Scientist: The binder, an antibody Fv, covers the target's N-terminal strand, the loop after it and one face of the following helix. The target is a ParE-like toxin domain-containing protein from Enterobacterales.

Target sequence: MITLAGTAARPDIYRKAIAMLKQFRLGRRVFTRIKPYGYLKINIGHRWRLLSKNDGRDWRLMTHETYNVESKKR

Starting heavy and light chains: VH: QVQLVQSGAEVKKPGASVKVSCKASGYTFTRGYMNWVRQAPGQGLEWMGEIFVKDQIVYYDEKFQGRVTMTRDTSISTAYMELSRLRSDDTAVYYCARGGGRDTRYFLYWGQGTTVTVSS VL: DIQMTQSPSFLSASVGDRVTITCRASQSISSILAWYQQKPEKAPKRLIYKASTLSSGVPSRFSGSGSGTEFTLTISSLQPEDFATYYCQQTEDSLLTFGQGTKLEIK

A model of the two together, with the target as the first chain:
């Protein structure tokens, strides 16, 4: 099971996020493992990010600004 | 033809969990989404999230993150919503709902509602 | 989040009156709006979707209009069975939100 939570996004951003999570579930490498804590990131265009802090079980959809803060938190 | 039948009323204490079921009939259960909406006494409607039934991918409102789990069992055409660490302000009627056809979030079909009461 | 604000919150009217309920979105939602009717202890019933498309089986006295940020639900000749609470709902963005509701009472 893959869980997505997040801030409100335009329909095109939301659809792209879901499409990426479907690819992730199929085992495709659509993510980057990031420092410092080894979280997973998926880019959704220039301004949106999917972040997982538990190896792809739970994901949050967020703006790149929020991502810059959240990706450095434990 | 389309029918959504929910489990019965629940009374819970603060800190407990509740799991509400929604049995679907009259359509191909794995095609589309199931949504969960709640309504506190005397209050308006509050969307909680949706599950993409085929893929079991769930999208929650962030306010429920960490407390809500939406699942399904395709063998019995049933969706589930579980809410943990219950508080008194979780007292509400919980509905499952879905759209008609391609209009997935214009909720045409609703379950009858499940009353969850959280009291000390 | 897109906030949906309904007005009025409370409305009292007579049978036969023309009734208008307004829903304002905090940002443009194009025409991606639905209207629901809810009677006490019942699940909501969808009246209108895509701002102006009448759901099957809904009486023609109900109509919807608007786009962008301002939307209206109109009941052209109020009937006794129209006593209910009415909700608008947007799904333009990923987080679906409802208006706070308009309770319609019959004089």
């Amino acid at each position: 099971m893959i869980t997505l939570a997040g801030t409100a996004a335009r329909p095109d951003i939301y659809r792209k996020a879901i499409a990426m999570l479907k690819q992730f579930r199929l085992g495709r490498r659509v993510f980057t493992r990031i420092k410092p804590y080894g979280y997973l990131k998926i880019n959704i265009g220039h301004r949106w990010r999917l972040l997982s802090k538990n190896d792809g079980r739970d994901w949050r959809l967020m703006t790149h600004e929020t991502y810059n803060v959240e990706s450095k938190k434990r | 033809q389309v029918q959504l039948v929910q489990s019965g009323a629940e009374v819970k204490k603060p800190g407990a969990s509740v799991k509400v079921s929604c049995k679907a009939s009259g359509y191909t259960f794995t095609r589309g989404y199931m949504n969960w909406v709640r309504q506190a006494p005397g209050q308006g409607l509050e969307w909680m999230g949706e599950i993409f039934v085929k893929d079991q991918i769930v999208y929650y409102d962030e306010k429920f993150q960490g407390r809500v789990t939406m699942t399904r069992d395709t063998s019995i055409s049933t969706a589930y919503m579980e809410l943990s660490r219950l508080r008194s302000d979780d007292t509400a009627v919980y509905y499952c709902a879905r759209g008609g056809g391609r209009d997935t979030r214009y909720f045409l079909y609703w379950g009858q509602g499940t009353t969850v009461t959280v009291s000390s | 989040d897109i906030q949906m604000t309904q007005s009025p919150s409370f409305l009292s009217a007579s049978v036969g009156d023309r009734v208008t309920i307004t829903c304002r979105a905090s940002q443009s939602i194009s025409s991606i709006l639905a209207w629901y009717q809810q009677k006490p202890e019942k699940a909501p019933k969808r009246l209108i979707y895509k701002a102006s498309t009448l759901s099957s089986g809904v009486p023609s006295r109900f109509s919807g209009s608007g786009s962008g940020t301002e939307f209206t639900l109109t009941i052209s000749s109020l009937q006794p069975e129209d006593f209910a609470t009415y909700y608008c709902q947007q799904t333009e963005d990923s987080l679906l939100t409802f208006g706070q509701g308009t309770k319609l009472e019959i004089k």

How do they meet?

Colleague: All structures and binding outcomes here are computed, not measured. Numbering is sequential along each chain; I label antibody residues heavy or light, and unlabelled ones are the target's. In CDR-H2, heavy V58 pairs its backbone with I2 and L4 of the strand, while nearby side chains meet the helix at Y14, I18, L21 and K22. Light CDR-L3 lies against the loop.

Scientist: The first candidate has D to F at heavy position 55 and E to Y at light position 92. What happens?

Colleague: Predicted binding is greatly improved, and this becomes the reference that new candidates are built on and compared with. Heavy F55 gives up the aspartate's salt bridge to K22 but lies against K22, R25 and L26, keeping a backbone hydrogen bond to R25. The leucine and the long carbon stems of lysine and arginine probably suit a ring. Light Y92 only grazes R10 and P11, where glutamate rested on P11, and heavy Y60, heavy E62 and light D93 lose contacts. This comparison alone cannot divide the credit.

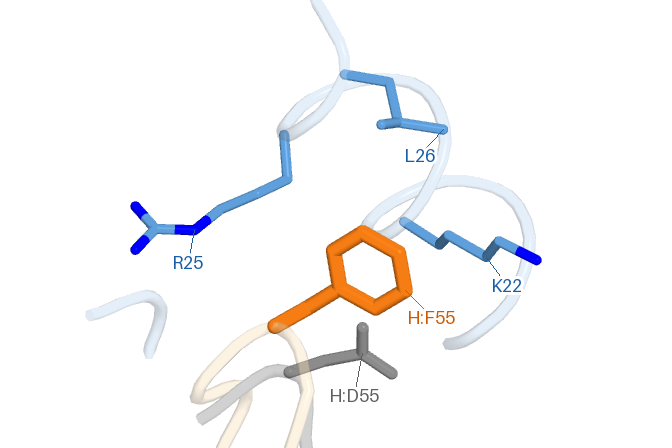
D to F at heavy position 55, with the old side chain gray, the new one orange, and target K22, R25 and L26 blue. Dashes in these pictures mark polar contacts in a single prediction; only those that persist from model to model count as bonds in the text.

Scientist: And D to S at light position 93?

Colleague: Predicted affinity rises, making this the reference. Aspartate brushes A8, A9 and P11, and serine only the alanines, so contacts don't explain the gain. Removing a charge with no partner may help.

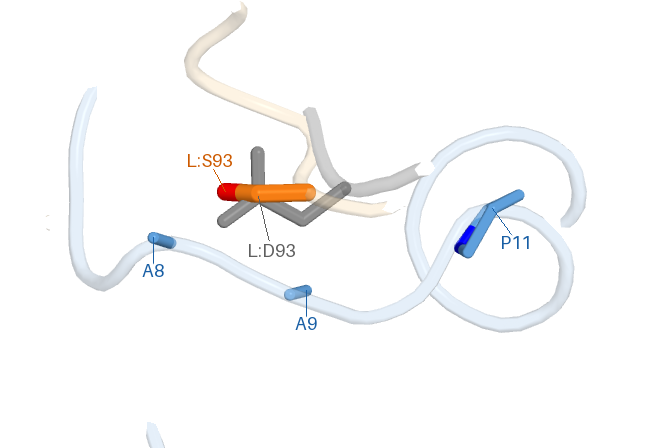
D to S at light position 93, near target A8, A9 and P11.

Scientist: What about Q to D at heavy position 56?

Colleague: Predicted binding is essentially unchanged, so the reference keeps glutamine. Both residues rest on M1 and pair with the backbone of I2. Aspartate adds a hydrogen bond to the M1 backbone, with no evident benefit.

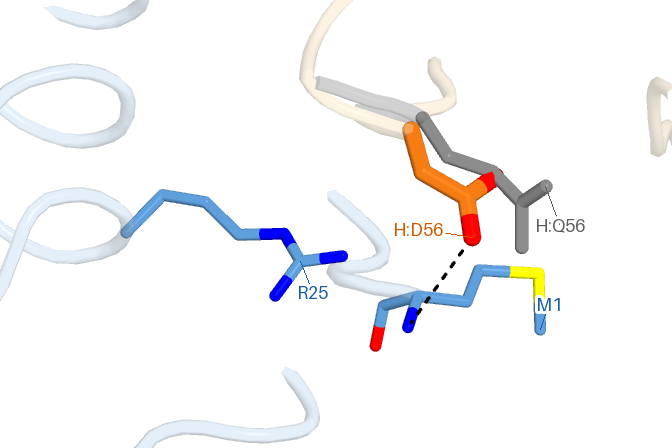
Q to D at heavy position 56, with target M1 and R25.

Scientist: Next door, I to H at heavy position 57?

Colleague: That is computed to be highly unfavorable. Isoleucine sits against I2 and L21, bridging strand and helix. The candidate cannot be placed reliably, so its contacts are unknown, but a polar ring plausibly fits poorly between those hydrophobic side chains.

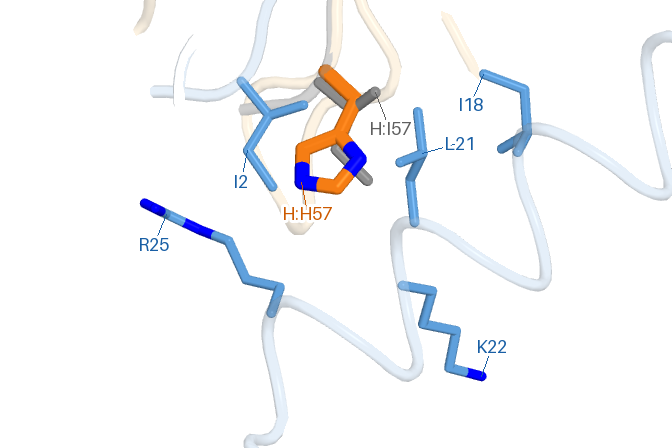
I to H at heavy position 57, overlaid on the reference pose, with target I2, I18, L21, K22 and R25.

Scientist: Suppose Q to D at heavy position 56 comes with L to P at light position 95.

Colleague: Predicted affinity falls. Heavy D56 now adds a salt bridge to R25, but proline loses the leucine's hold on A8, and light S94 loses its hydrogen bonds to A9. New contacts, heavy Y59 with G6 and light S93 with A8, don't compensate. Since the heavy replacement is neutral alone, proline is the likely cause, perhaps by reshaping CDR-L3.

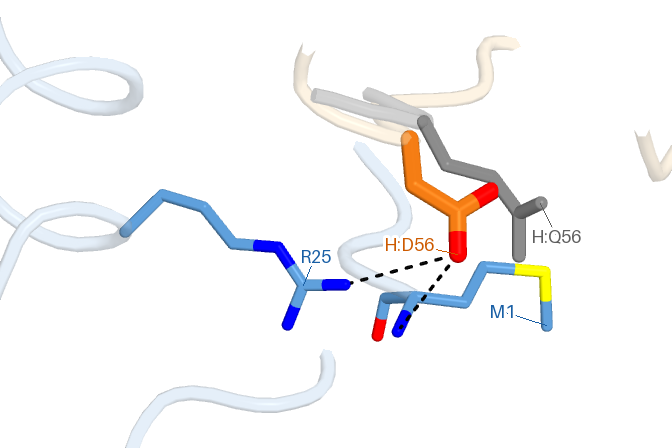
Q to D at heavy position 56, beside target M1 and R25.

Scientist: What does F to D at heavy position 55 do by itself?

Colleague: Predicted binding is sharply reduced. Aspartate keeps the K22 contact and the backbone bond to R25 but no longer lies across R25 and L26, although heavy F52 gains contact with Y14. This isolates the phenylalanine's value and suggests that covering this end of the helix matters more than matching its positive charge.

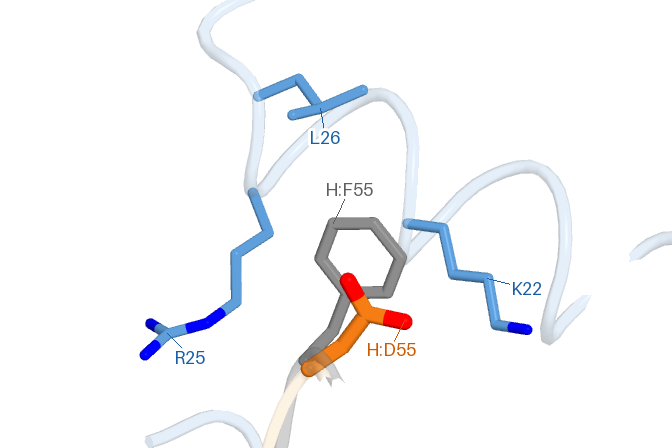
F to D at heavy position 55, with target K22, R25 and L26.

Scientist: How about F to R at heavy position 55, with T to P at light position 91?

Colleague: The predicted effect is strongly negative. Arginine reaches R25 and L26 but leaves K22, and heavy F52 comes off I18. Light P91 loses the threonine's faint touch on P11. Repulsion from K22 and R25 could contribute, as could a loop constrained by proline.

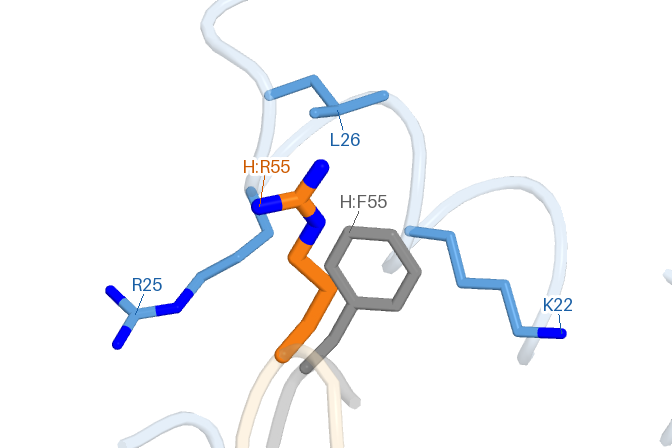
F to R at heavy position 55, with target K22, R25 and L26.

Scientist: And F to W at heavy position 55, with Y to V at light position 92?

Colleague: Predicted binding is reduced. Tryptophan meets the same residues as phenylalanine, while light V92 rests on P11 in place of the R10 contact that tyrosine makes in the reference. The bigger ring may fit less well, or losing R10 may matter.

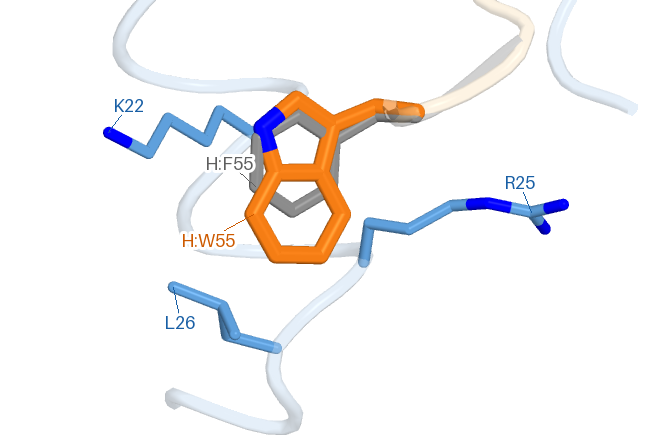
F to W at heavy position 55, with target K22, R25 and L26.

Scientist: What follows from E to T at heavy position 50 and V to T at heavy position 58?

Colleague: Predicted affinity falls steeply. Heavy E50 accepts a hydrogen bond from Y14, which the shorter threonine scarcely reaches. Heavy T58 keeps the strand pairing but trades valine's packing against M1 and T3 for hydrogen bonds to T3 and the I2 backbone. Either loss could be responsible.

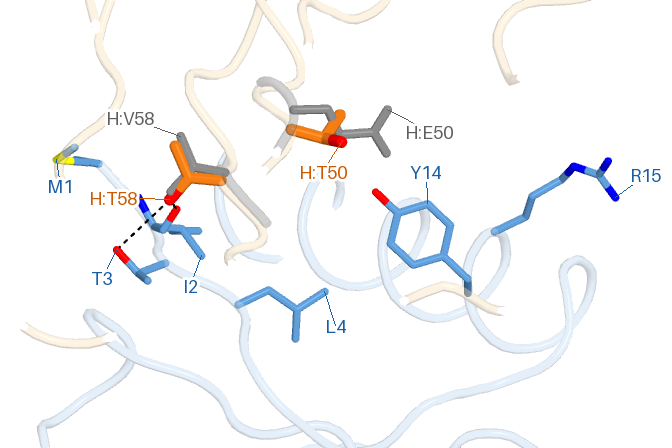
E to T at heavy position 50 and V to T at heavy position 58, with target M1, I2, T3, L4 and Y14.

Scientist: What about S to G at light position 94?

Colleague: It is computed to be unfavorable. Glycine keeps the backbone pairing with A9, but serine's additional hydrogen bond to A9 goes, along with its packing against A9 and Y14. Heavy R105 settles onto Y14, apparently without making up for them. The small hydroxyl side chain probably helps fasten the two loops together.

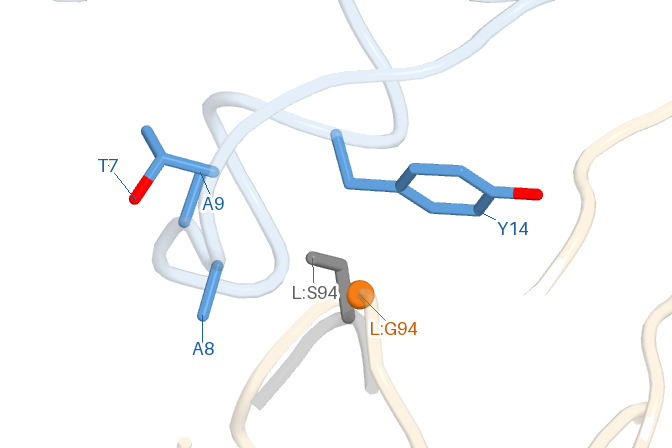
S to G at light position 94, with target T7, A8, A9 and Y14.

Scientist: Take V to L at heavy position 58 with Y to M at heavy position 59.

Colleague: Predicted binding is greatly reduced. Leucine retains valine's contacts, while methionine keeps L4 and Y14 but misses A5. A flexible chain may replace the flat ring poorly, though so small a contact change doesn't fully explain the drop, and leucine may share the blame.

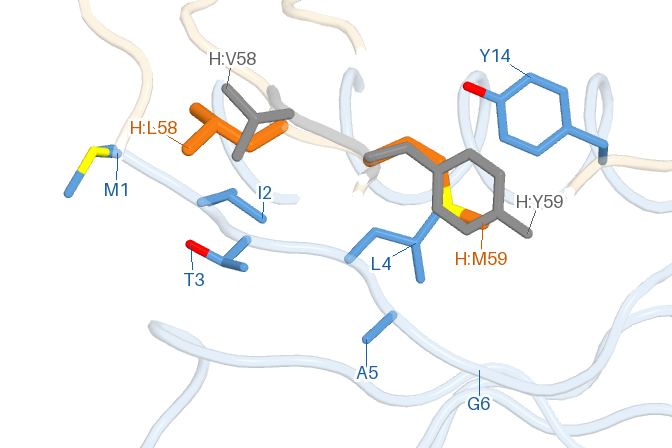
V to L at heavy position 58 and Y to M at heavy position 59, with target M1 through G6 and Y14.

Scientist: And E to K at heavy position 50, with L to V at light position 95?

Colleague: The pair has a large negative predicted effect. Lysine lies against Y14 without glutamate's hydrogen bond, and the shorter valine loses A8. Heavy Y59 gains a bond to the G6 backbone. Both candidates that alter heavy E50 lose the Y14 bond, which suggests it matters, but neither isolates it.

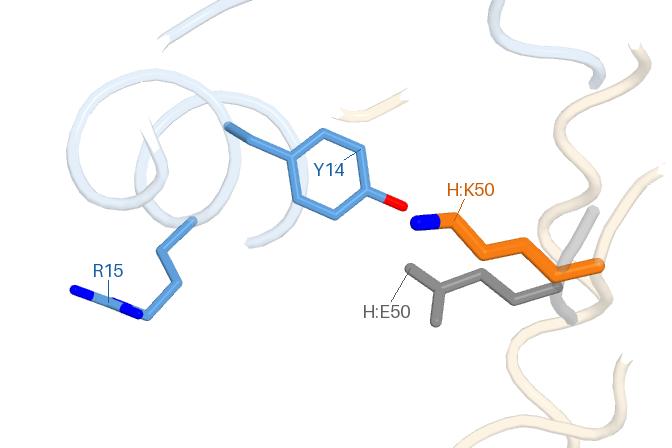
E to K at heavy position 50, with target Y14 and R15.

Scientist: How does F to E at heavy position 55 fare with V to I at heavy position 58?

Colleague: Predicted affinity falls. Like aspartate, glutamate touches K22 and keeps the backbone bond but leaves R25 and L26 uncovered. Heavy I58 keeps M1 and the strand pairing while losing T3, and heavy Y60 regains a backbone bond with L4. The missing ring is a likely contributor.

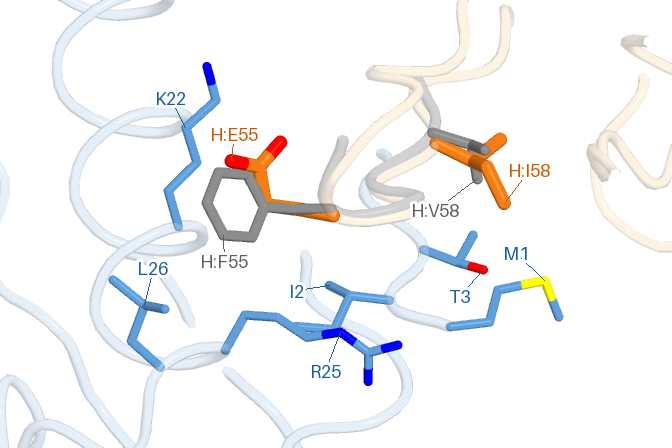
F to E at heavy position 55 and V to I at heavy position 58, with target M1, T3, K22, R25 and L26.

Scientist: In CDR-H3, what about R to L at heavy position 105?

Colleague: That replacement is computed to be very unfavorable. Arginine only skims Y14, whereas leucine lies against R15, and heavy Y33 gains contact with I18. These contacts don't account for the result; arginine might support the antibody's own loop structure.

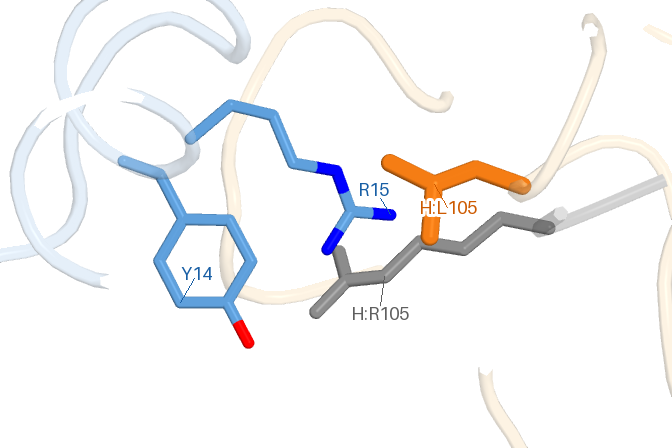
R to L at heavy position 105, with target Y14 and R15.

Scientist: And Y to F at heavy position 59?

Colleague: Predicted binding is reduced. Both rings meet L4, A5 and Y14, so the contacts show no cause. The hydroxyl is the only difference, and it may contribute a polar interaction, since heavy Y59 bonds to the G6 backbone in some other candidates.

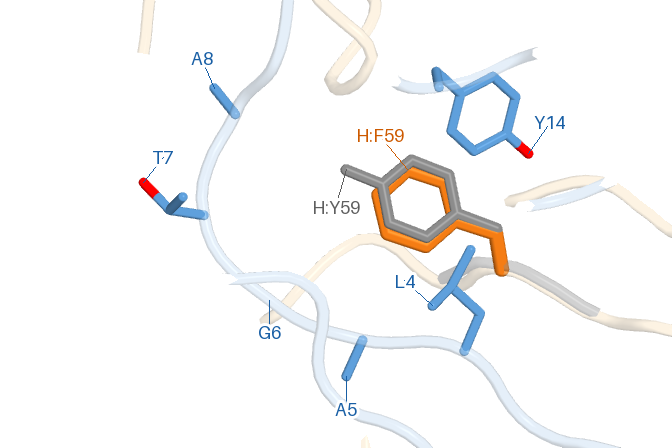
Y to F at heavy position 59, with target L4 through A8 and Y14.

Scientist: What if Q to D at heavy position 56 accompanies V to A at heavy position 58?

Colleague: The predicted effect is negative. Alanine preserves the strand pairing but loses valine's contacts with M1 and T3. Heavy D56 forms a salt bridge with R25, and heavy Y60, Q65 and T69 pick up strand contacts, without offsetting the loss. With the aspartate neutral alone, the smaller side chain at heavy position 58 is the probable cause.

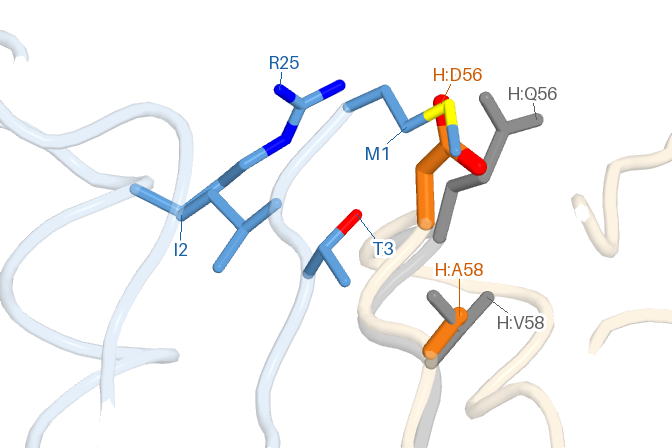
Q to D at heavy position 56 and V to A at heavy position 58, with target M1, I2, T3 and R25.

Scientist: In CDR-L1, what does I to Y at light position 32 do?

Colleague: Predicted binding is improved, and this becomes the reference. Isoleucine hardly reaches P11, whereas tyrosine rests against it, and heavy R105 closes onto Y14. Aromatic faces pair well with proline rings, which may explain the gain.

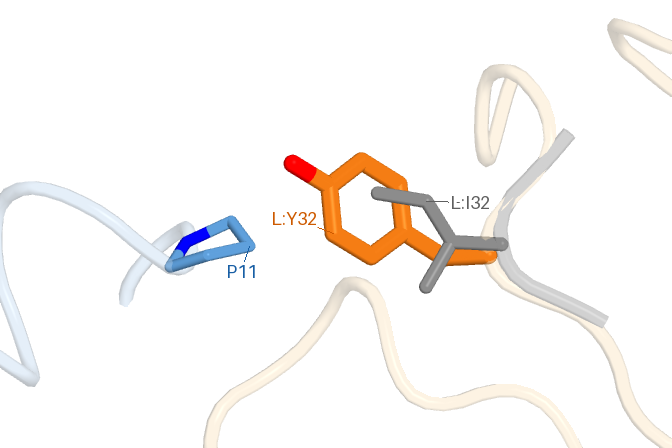
I to Y at light position 32, with target P11.

Scientist: Which design ranks highest overall?

Colleague: That one, with predicted binding greatly improved over the start and a confidently modelled interface. It carries D to F at heavy position 55, I to Y at light position 32, E to Y at light position 92 and D to S at light position 93.

Its sequences: VH: QVQLVQSGAEVKKPGASVKVSCKASGYTFTRGYMNWVRQAPGQGLEWMGEIFVKFQIVYYDEKFQGRVTMTRDTSISTAYMELSRLRSDDTAVYYCARGGGRDTRYFLYWGQGTTVTVSS VL: DIQMTQSPSFLSASVGDRVTITCRASQSISSYLAWYQQKPEKAPKRLIYKASTLSSGVPSRFSGSGSGTEFTLTISSLQPEDFATYYCQQTYSSLLTFGQGTKLEIK

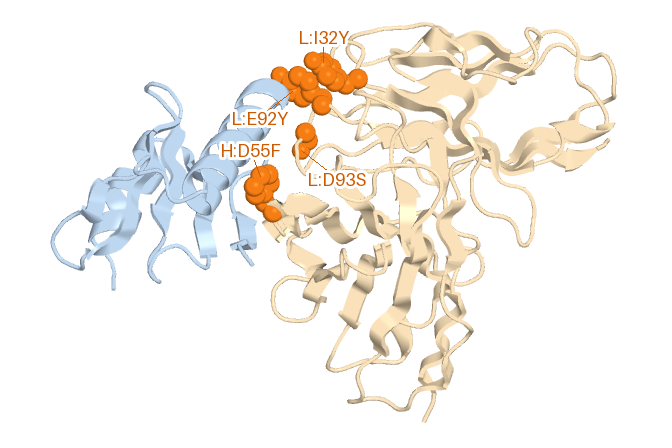
The whole final complex, with the target pale blue, the binder pale orange and side chains that differ from the start as orange spheres.

Scientist: So what does this target want from a binder?

Colleague: Along the strand, the predictions favor backbone pairing through heavy positions 56 and 58, with valine at 58 covering M1 and T3, and hydrophobic heavy I57 bridging I2 and L21. On the helix, they favor phenylalanine at heavy position 55 across K22, R25 and L26. Around Y14, they favor tyrosine at heavy 59, arginine at heavy 105 and probably hydrogen-bonding glutamate at heavy 50.

On the light chain, they favor tyrosine at 32 against P11, serine at 93, serine at 94 bonding to A9, and probably leucine at 95 on A8. Light Y92 meets R10 and P11, though its own contribution is unresolved.

They argue against charge at heavy 55, histidine at heavy 57, leucine at heavy 105, removing the hydroxyl at heavy 59 or the side chain at light 94 and, less certainly, proline in CDR-L3. Added salt bridges or hydrogen bonds bring no predicted gain here when the design also gives up close packing.